# A minibinder for a bacterial YbaK-family protein

The target is a bacterial YbaK/aminoacyl-tRNA synthetase-associated domain-containing protein.

Target sequence: MDEPKIQEGETEVTKKAIELLTSKGIEFEKLIHEPVTTSSEASGARGSSLSQGAKAIIVKANDKFYHLIISAAVPLDNNKLRKVLGARRVRFATKEELFELTGCLPGAVPPFGNLFGLPVYMDNALLSEEIVYFNCGSHTISLRMKRTDLIDVTNAQIADFHRTE

Starting binder: MAEKLRKEIEKYPNEELKAKLYKAVETYEKTKDKDLLADQIFAVFQEHPNYIGYSAGLFDIVFDN

Backbone model:
């Protein structure tokens, strides 16, 4: 029933993500903006295209959780995702599971599944973007960085799991 | 299984979400296809992302039965 509250300002996850990037010498820009909870709001607040938004989605399959990175411009394809994960059944993490795994509310999870001890997959639609934007532990803080650096820091496996409609 | 699903769905606050989910349950009653049911539930919640947190209860019912 309850909509989750927003997370404003730098959180512990925000700090850990920045420390990760800084420790690896990765260039990024921190953007501070009004609270955003949807991909459309986020692209407007950042001045980015929708497709440059990197959504972090956590799913459960094979009694494990997986961290998925997908462009905000495309929906997940459940059938493709099951094949990618080698799973007969895939479901979204609950709000409670998400918070326990990440310390984030929905919409604030950054695409650094390695910070949470989760295997990371990136959808190939995002490969056409040189620069990506995402909320980072907060609904008021986004990071902007190179997609290739995001792949490198997360060791993301690239796969095709978006619906092409 | 269908009765358990309807009891779970009844608790949800959004009528459009509930209507789509009830339709998926009706399809399951005719087909007895759990994989199709799971696919339909997954798709419905992508259309209603604010309610994704409710979906785990339905998947638990589907896969535990």
């Amino acid at each position: 029933m309850d909509e989750p509250k927003i997370q404003e300002g730098e959180t512990e996850v925000t700090k850990k993500a920045i420390e990760l990037l800084t420790s690896k010498g990765i260039e990024f820009e921190k953007l501070i903006h009004e609270p955003v909870t949807t991909s459309s709001e986020a692209s407007g607040a950042r001045g980015s295209s929708l497709s440059q938004g990197a959504k972090a989605i956590i799913v459960k399959a094979n009694d494990k959780f997986y961290h998925l990175i997908i462009s905000a411009a495309v929906p997940l394809d459940n059938n493709k995702l099951r094949k990618v994960l080698g799973a007969r059944r895939v479901r979204f993490a609950t709000k409670e599971e998400l918070f326990e795994l990440t310390g984030c509310l929905p919409g604030a999870v950054p695409p650094f599944g390695n910070l949470f001890g989760l295997p990371v997959y990136m959808d190939n639609a995002l490969l056409s973007e040189e620069i990506v934007y995402f909320n980072c532990g907060s609904h008021t803080i986004s990071l902007r960085m190179k997609r290739t650096d995001l792949i490198d820091v997360t060791n993301a496996q690239i796969a095709d799991f978006h619906r092409t409609e | 299984m269908a009765e358990k699903l309807r009891k779970e769905i009844e608790k949800y606050p959004n009528e459009e979400l509930k209507a789509k989910l009830y339709k998926a349950v009706e399809t399951y009653e005719k087909t007895k296809d759990k994989d199709l049911l799971a696919d339909q539930i997954f798709a419905v919640f992508q259309e209603h992302p604010n309610y994704i947190g409710y979906s785990a209860g339905l998947f638990d019912i589907v896969f535990d039965n």

Every structure and every change in binding described here is a computational prediction, not an experimental observation.

## Helices 1 and 3 of the binder

The first candidate carries A2V/D39S, in helices 1 and 3. The starting binder cannot be placed reliably on the target, so neither Ala2 nor Asp39 has known partners. Predicted binding is unchanged. The placement stays uncertain, and the starting design remains the template, the best design so far and the basis for the next candidate.

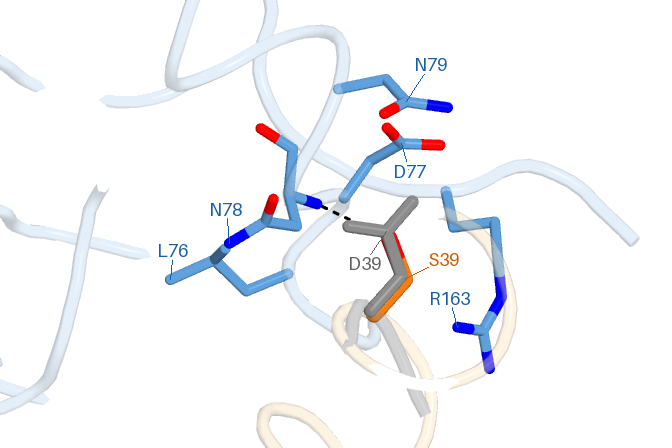
D39S near target Asn78 and Asn79, with the old binder laid onto the new pose, the old side chain gray, the new one orange and target residues blue. These views use one predicted model apiece and draw its polar contacts as dashes; only those that persist from model to model count as bonds in the text.

## Helix 4 and its surroundings

F63W enlarges an aromatic residue in helix 4, where Phe63 likewise has no assignable contacts. The predicted effect is positive, and this candidate becomes the template. Trp63 lies against target Arg89 and hydrogen-bonds to it through the binder's backbone. The broad indole ring plausibly suits arginine's long, flat-ended side chain and helps settle the binder in one position.

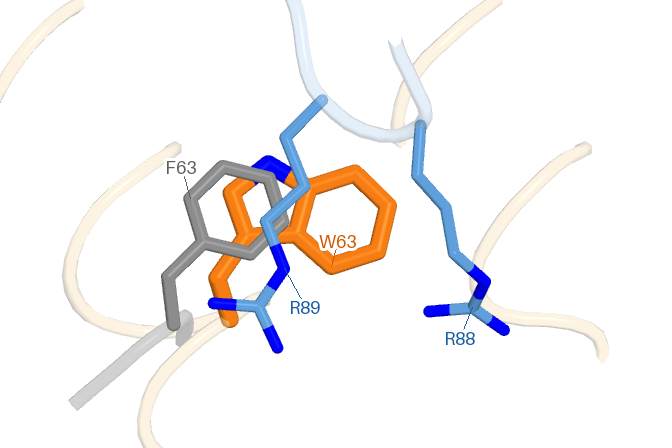
F63W with target Arg88 and Arg89.

A38Y/A56Y replaces two alanines: Ala38 in helix 3, which grazes target Asn78, and Ala56 in helix 4, which rests against target Arg91. Predicted binding is greatly reduced, and the binder loses its defined position. Either tyrosine could crowd the interface, but the pair does not reveal their separate effects.

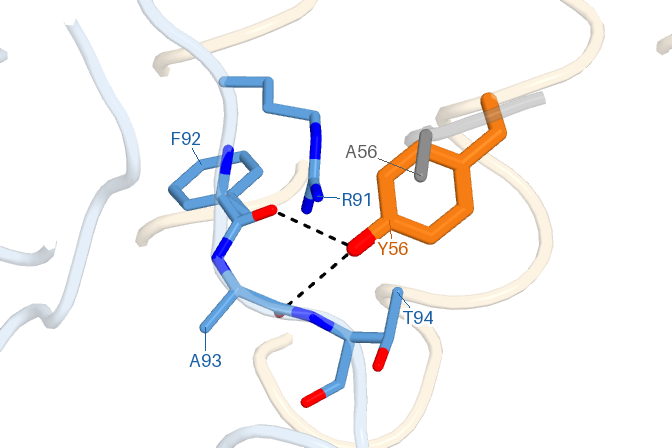
A56Y with target Arg91, Phe92, Ala93 and Thr94.

Y54F removes the hydroxyl from Tyr54, a binder loop residue with no consistent target contact in this template. Predicted binding stays about the same. Phe54 finds no steady partner either, so the hydroxyl appears to matter little at this stage. Tyr54 is retained.

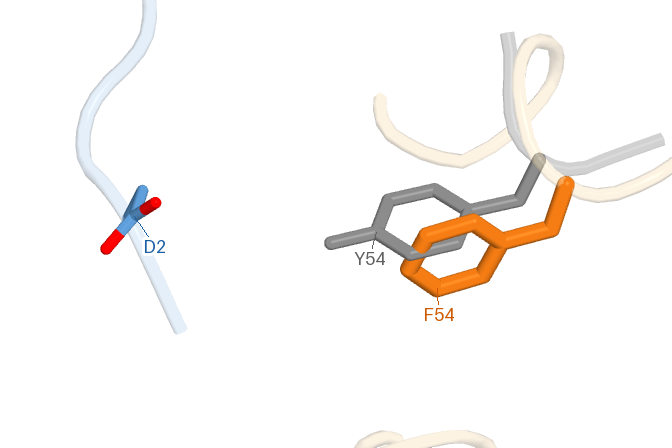
Y54F with target Asp2.

A56L puts a branched side chain, this time as a single substitution, where Ala56 meets target Arg91. The change is computed to be unfavorable, and no dependable binding mode remains. Together with the tyrosine-bearing candidate, this suggests that helix 4 approaches the target too closely here to accommodate much more than a methyl group.

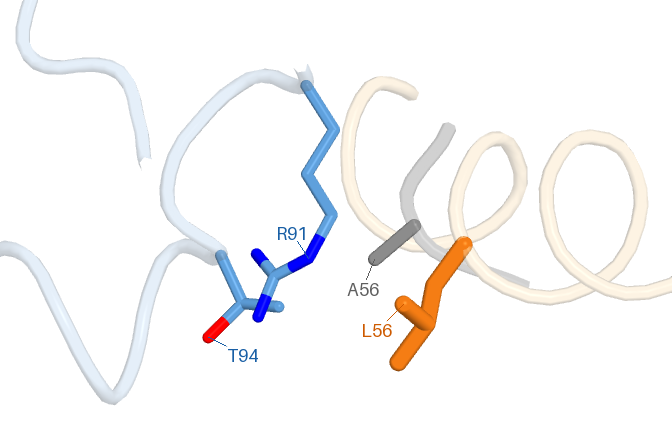
A56L with target Arg91 and Thr94.

## The face of helix 3

The binder's Phe42 nestles among target Leu76, Asn78, Val90 and Phe92, and F42L exchanges its ring for a smaller aliphatic group. Predicted binding is reduced, and the arrangement of the complex becomes uncertain. Hydrophobicity alone seems insufficient, as leucine probably cannot fill the space that the flat ring occupies.

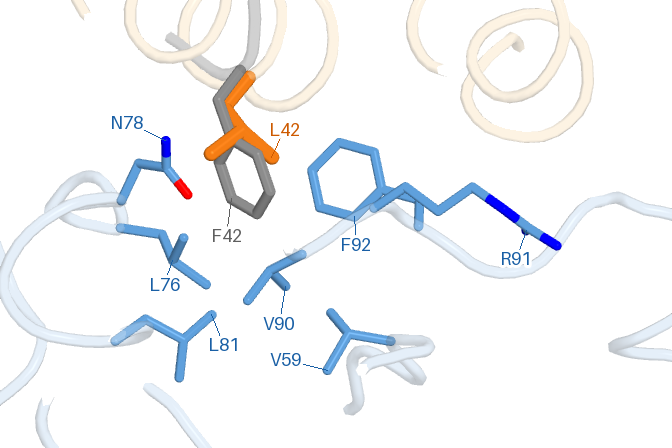
F42L with target Leu76, Asn78, Val90 and Phe92.

F42D offers the same four target residues a short, charged side chain in place of Phe42. The predicted effect is strongly negative, again without a reliable placement. Aspartate would give up the ring's packing and bring a carboxylate into largely nonpolar surroundings, which may explain why it fares worse than leucine.

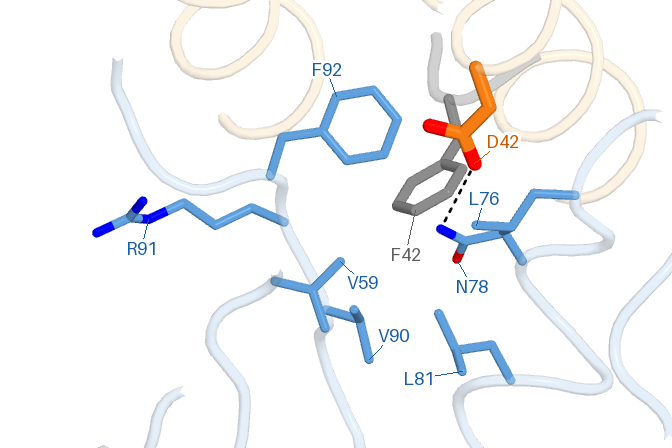
F42D with target Val59, Leu76, Val90 and Phe92.

P13L/Q46S alters a loop and helix 3. The binder's Pro13 only brushes target Asp2, whereas Gln46 contacts target Pro75, Leu76 and Phe92 and hydrogen-bonds to the Leu76 backbone. The pair is computed to be unfavorable.

Leu13 now touches target Glu3, while Ser46 keeps contact with Leu76 and hydrogen-bonds through its own backbone to target Lys55. The binder's Phe45 and Asn50 also find partners in target Phe92 and Thr37, respectively. These additions evidently do not compensate, and the cost could come from either the shorter side chain at 46 or the loss of proline's rigidity.

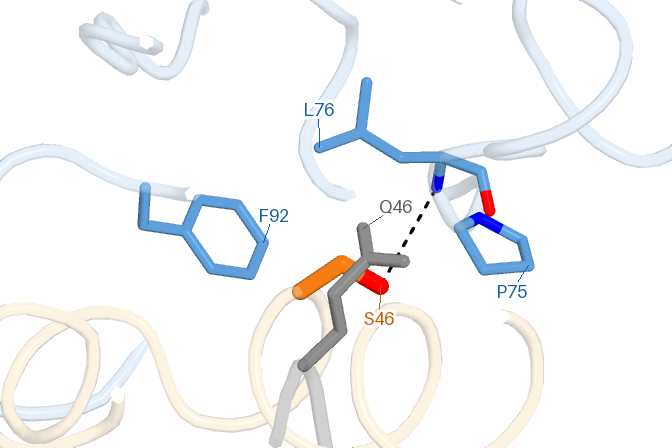
Q46S with target Pro75, Leu76 and Phe92.

In the present template, Asp39 hydrogen-bonds to target Asn78 and forms a salt bridge with target Arg82. D39F replaces it with a nonpolar ring. Predicted binding is sharply reduced, and the binder can no longer be positioned with confidence. Phenylalanine can make neither interaction and adds bulk at a polar site. The earlier serine was tested without a defined complex, so it says little about this salt bridge.

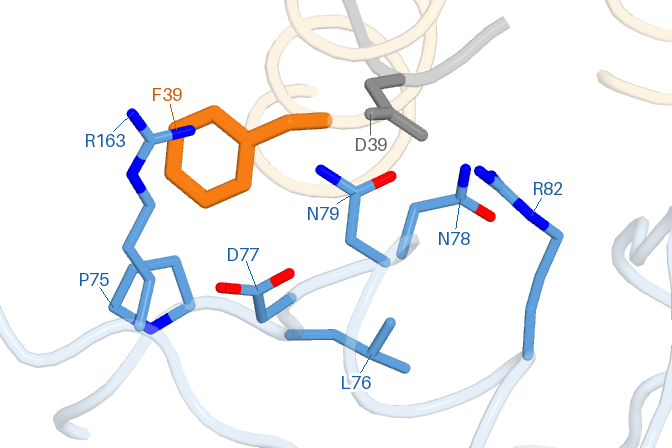
D39F with target Asn78, Asn79 and Arg82.

## The target strand around Arg91 and Phe92

F59L trades an aromatic side chain in helix 4 for an aliphatic one, where Phe59 leans on target Arg91. The predicted effect is negative, and the binding mode becomes ill-defined. An aromatic face probably complements arginine better than leucine does. The template is still the design with F63W alone.

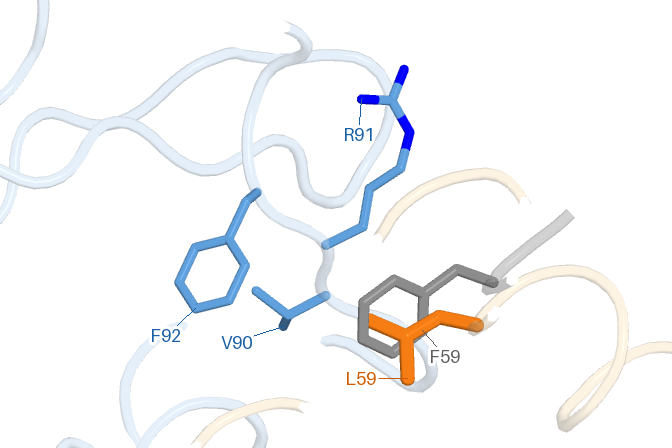
F59L with target Val90, Arg91 and Phe92.

The binder's loop residue Ile52 touches target Phe92, and I52M makes it longer and unbranched. Predicted binding is improved, so Met52 joins Trp63 in the template. Methionine keeps the Phe92 contact, and the binder's Phe45 now reaches that ring too, although Trp63 loses its backbone hydrogen bond to target Arg89. A more flexible side chain may let these residues fit more closely around Phe92.

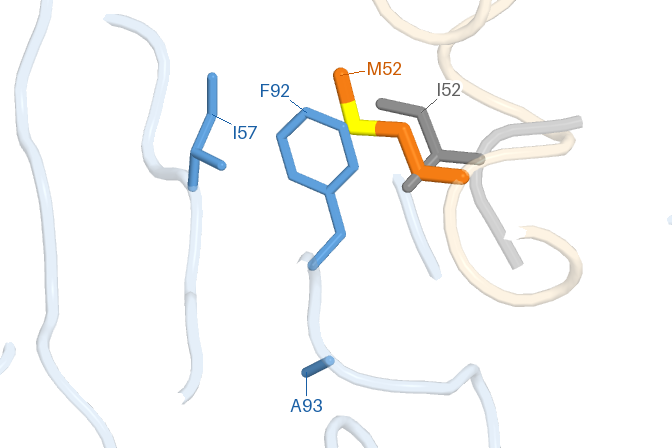
I52M with target Ile57, Phe92 and Ala93.

Q46Y/G53F introduces two aromatic rings. Gln46 lies against target Pro75, Leu76 and Phe92, with its hydrogen bond to the Leu76 backbone, while the loop residue Gly53 merely skims target Ala93, Thr94 and Lys95. The combination is computed to be favorable, and both substitutions are carried forward.

Tyr46 gives up the hydrogen bond but keeps the packing and extends it to target Ile57, which Met52 now touches as well. Phe53 settles among target Thr94, Lys95, Leu98 and Pro106, with a backbone-to-backbone hydrogen bond to Lys95. Both rings cover more nonpolar surface, and this candidate alone cannot divide the credit.

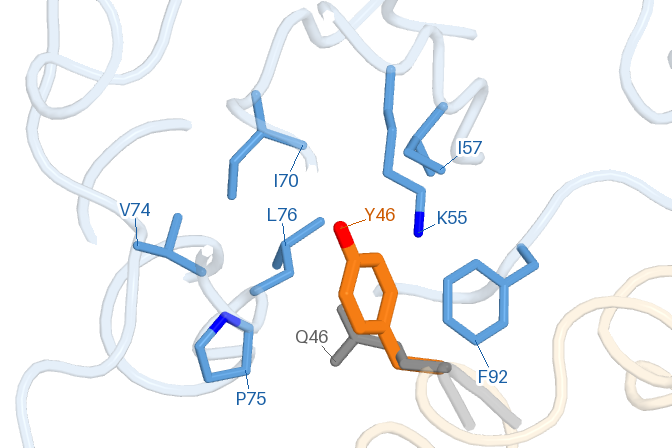
Q46Y with target Ile57, Pro75, Leu76 and Phe92.

## Helix 3 beside target Leu76

Y46A strips away the ring that contacts target Ile57, Pro75, Leu76 and Phe92. Predicted binding is essentially unchanged. Ala46 touches only Leu76, but the binder's Phe42 gains contact with target Leu81, and its Glu47 forms a salt bridge with target Arg163. These gains may offset the lost packing. Tyr46 stays in the template but appears dispensable, which points to Phe53 as the likelier source of the preceding improvement.

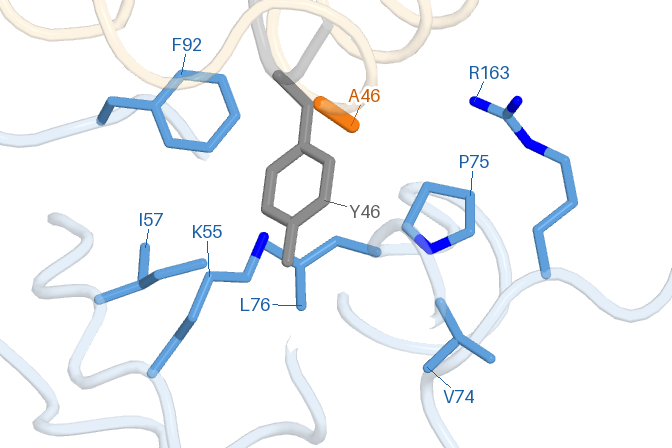
Y46A with target Ile57, Pro75, Leu76, Phe92 and Arg163.

F42L is now tested in the current template, where Phe42 contacts target Leu76, Asn78 and Phe92. Predicted binding is greatly reduced. Leu42 touches the same residues, while Tyr46 gains a hydrogen bond to the backbone of target Val74 and Phe53 loses its bond to target Lys95. These contacts hardly account for so large an effect, but a poorer fit by leucine would explain the result in both templates.

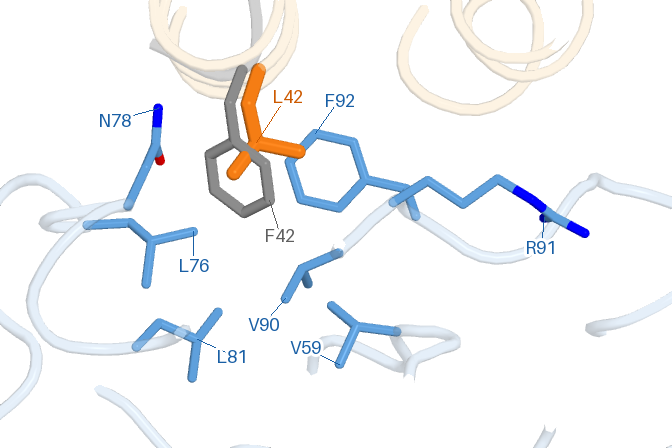
F42L with target Leu76, Asn78, Leu81 and Phe92.

## The target's N-terminal segment

N50L swaps an amide for a hydrocarbon of similar size in a binder loop, where Asn50 rests against target Pro4. The predicted effect is positive, and Leu50 enters the template. Its partner is still Pro4, so the gain probably reflects better-matched chemistry: proline's nonpolar ring suits leucine and offers an amide side chain no hydrogen bond.

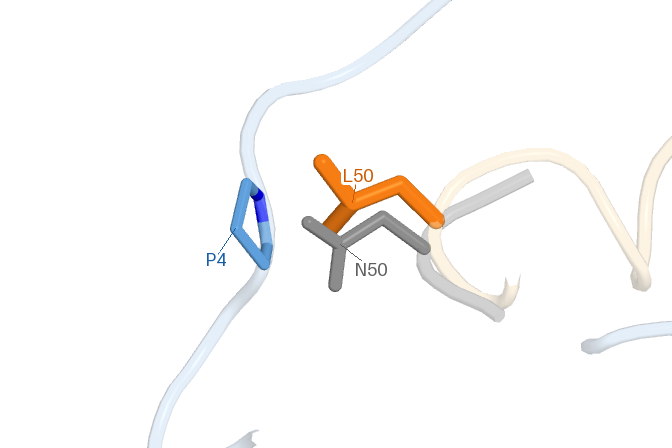
N50L with target Pro4.

The binder's loop residue Tyr12 lies against target Met1, and Y12F removes its hydroxyl. The computed effect on binding is neutral. Phe12 preserves the contact, and the neighboring Pro13 also reaches Met1. The hydroxyl seems unnecessary for this packing, but with no gain the template keeps Tyr12.

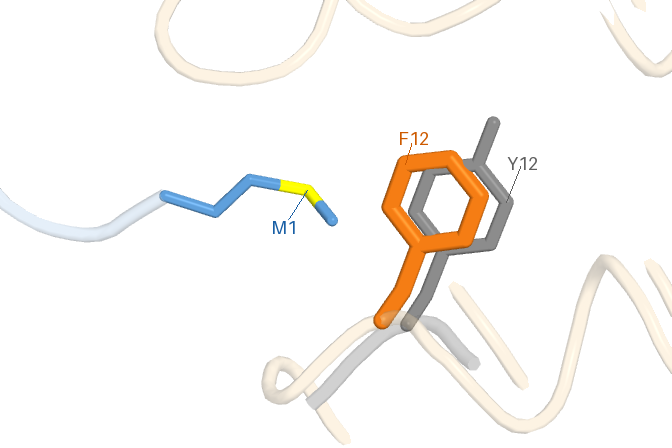
Y12F with target Met1.

## The patches on either side of target Phe92

F42Y adds a hydroxyl to Phe42, which in this template sits among target Val59, Leu76, Asn78 and Phe92. The substitution is computed to be strongly unfavorable.

Tyr42 hydrogen-bonds to target Asn78 and the Val90 backbone, but it loses Val59 and the whole binder shifts. Asp39 loses both its contact with target Asn79 and its salt bridge to target Arg82, and Tyr51 parts from target Met1. New contacts by the binder's Pro13 and Tyr46 do not make up for this. The site appears to fit phenylalanine so closely that accommodating a hydroxyl disturbs interactions elsewhere.

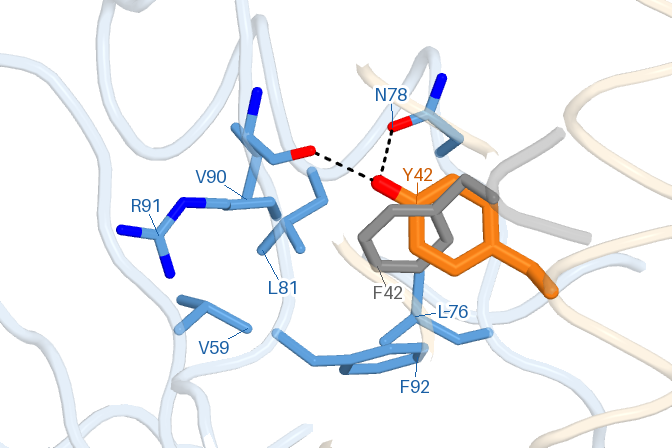
F42Y with target Val59, Leu76, Asn78, Val90 and Phe92.

F53G returns the binder's position 53 to glycine, removing the ring that meets target Thr94, Lys95, Leu98 and Pro106. Predicted binding is reduced. Gly53 makes only glancing contact with Ala93, Thr94 and Lys95. Elsewhere, the binder's Lys11, Pro13 and Tyr46 gain contacts, while Asp39 leaves target Asn79 and Tyr51 leaves target Met1. This reversion isolates the contribution of Phe53, which likely comes from covering a patch that glycine leaves bare.

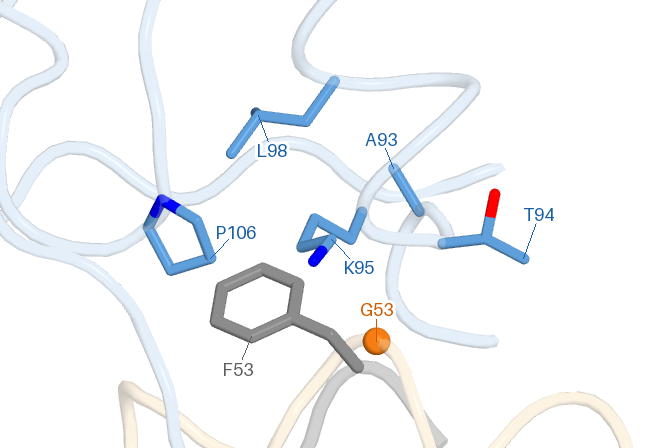
F53G with target Ala93, Thr94, Lys95, Leu98 and Pro106.

## The assembled interface

The best design carries Q46Y/N50L/I52M/G53F/F63W. Its predicted binding is greatly improved over the start, and its interface is modelled with confidence.

Final binder: MAEKLRKEIEKYPNEELKAKLYKAVETYEKTKDKDLLADQIFAVFYEHPLYMFYSAGLFDIVWDN

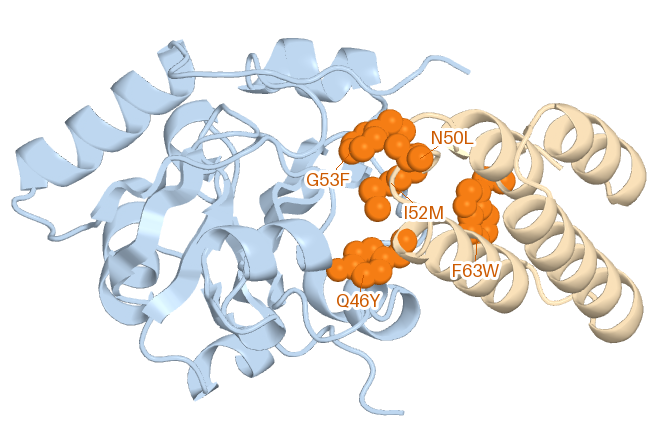
The whole final complex, with the target pale blue, the binder pale orange and side chains that differ from the start as orange spheres.

The predictions favor a largely nonpolar interface around target Phe92. Binder position 42 needs phenylalanine, set among target Val59, Leu76, Asn78 and Phe92. Methionine at 52 suits Phe92, phenylalanine at 53 covers the patch by target Leu98 and Pro106, and leucine at 50 matches target Pro4. Along helix 4, the predictions favor aromatic rings against arginines, with Phe59 at target Arg91 and Trp63 at target Arg89. On the polar edge, Asp39 complements target Asn78 and Arg82. Position 46 accepts tyrosine or alanine, and positions 12 and 54 accept either tyrosine or phenylalanine in the templates tested.

The changes to avoid, by the same predictions, are added bulk at 56, a nonpolar ring at 39, loss of the ring at 53 or 59, and any smaller, charged or hydroxyl-bearing replacement for Phe42.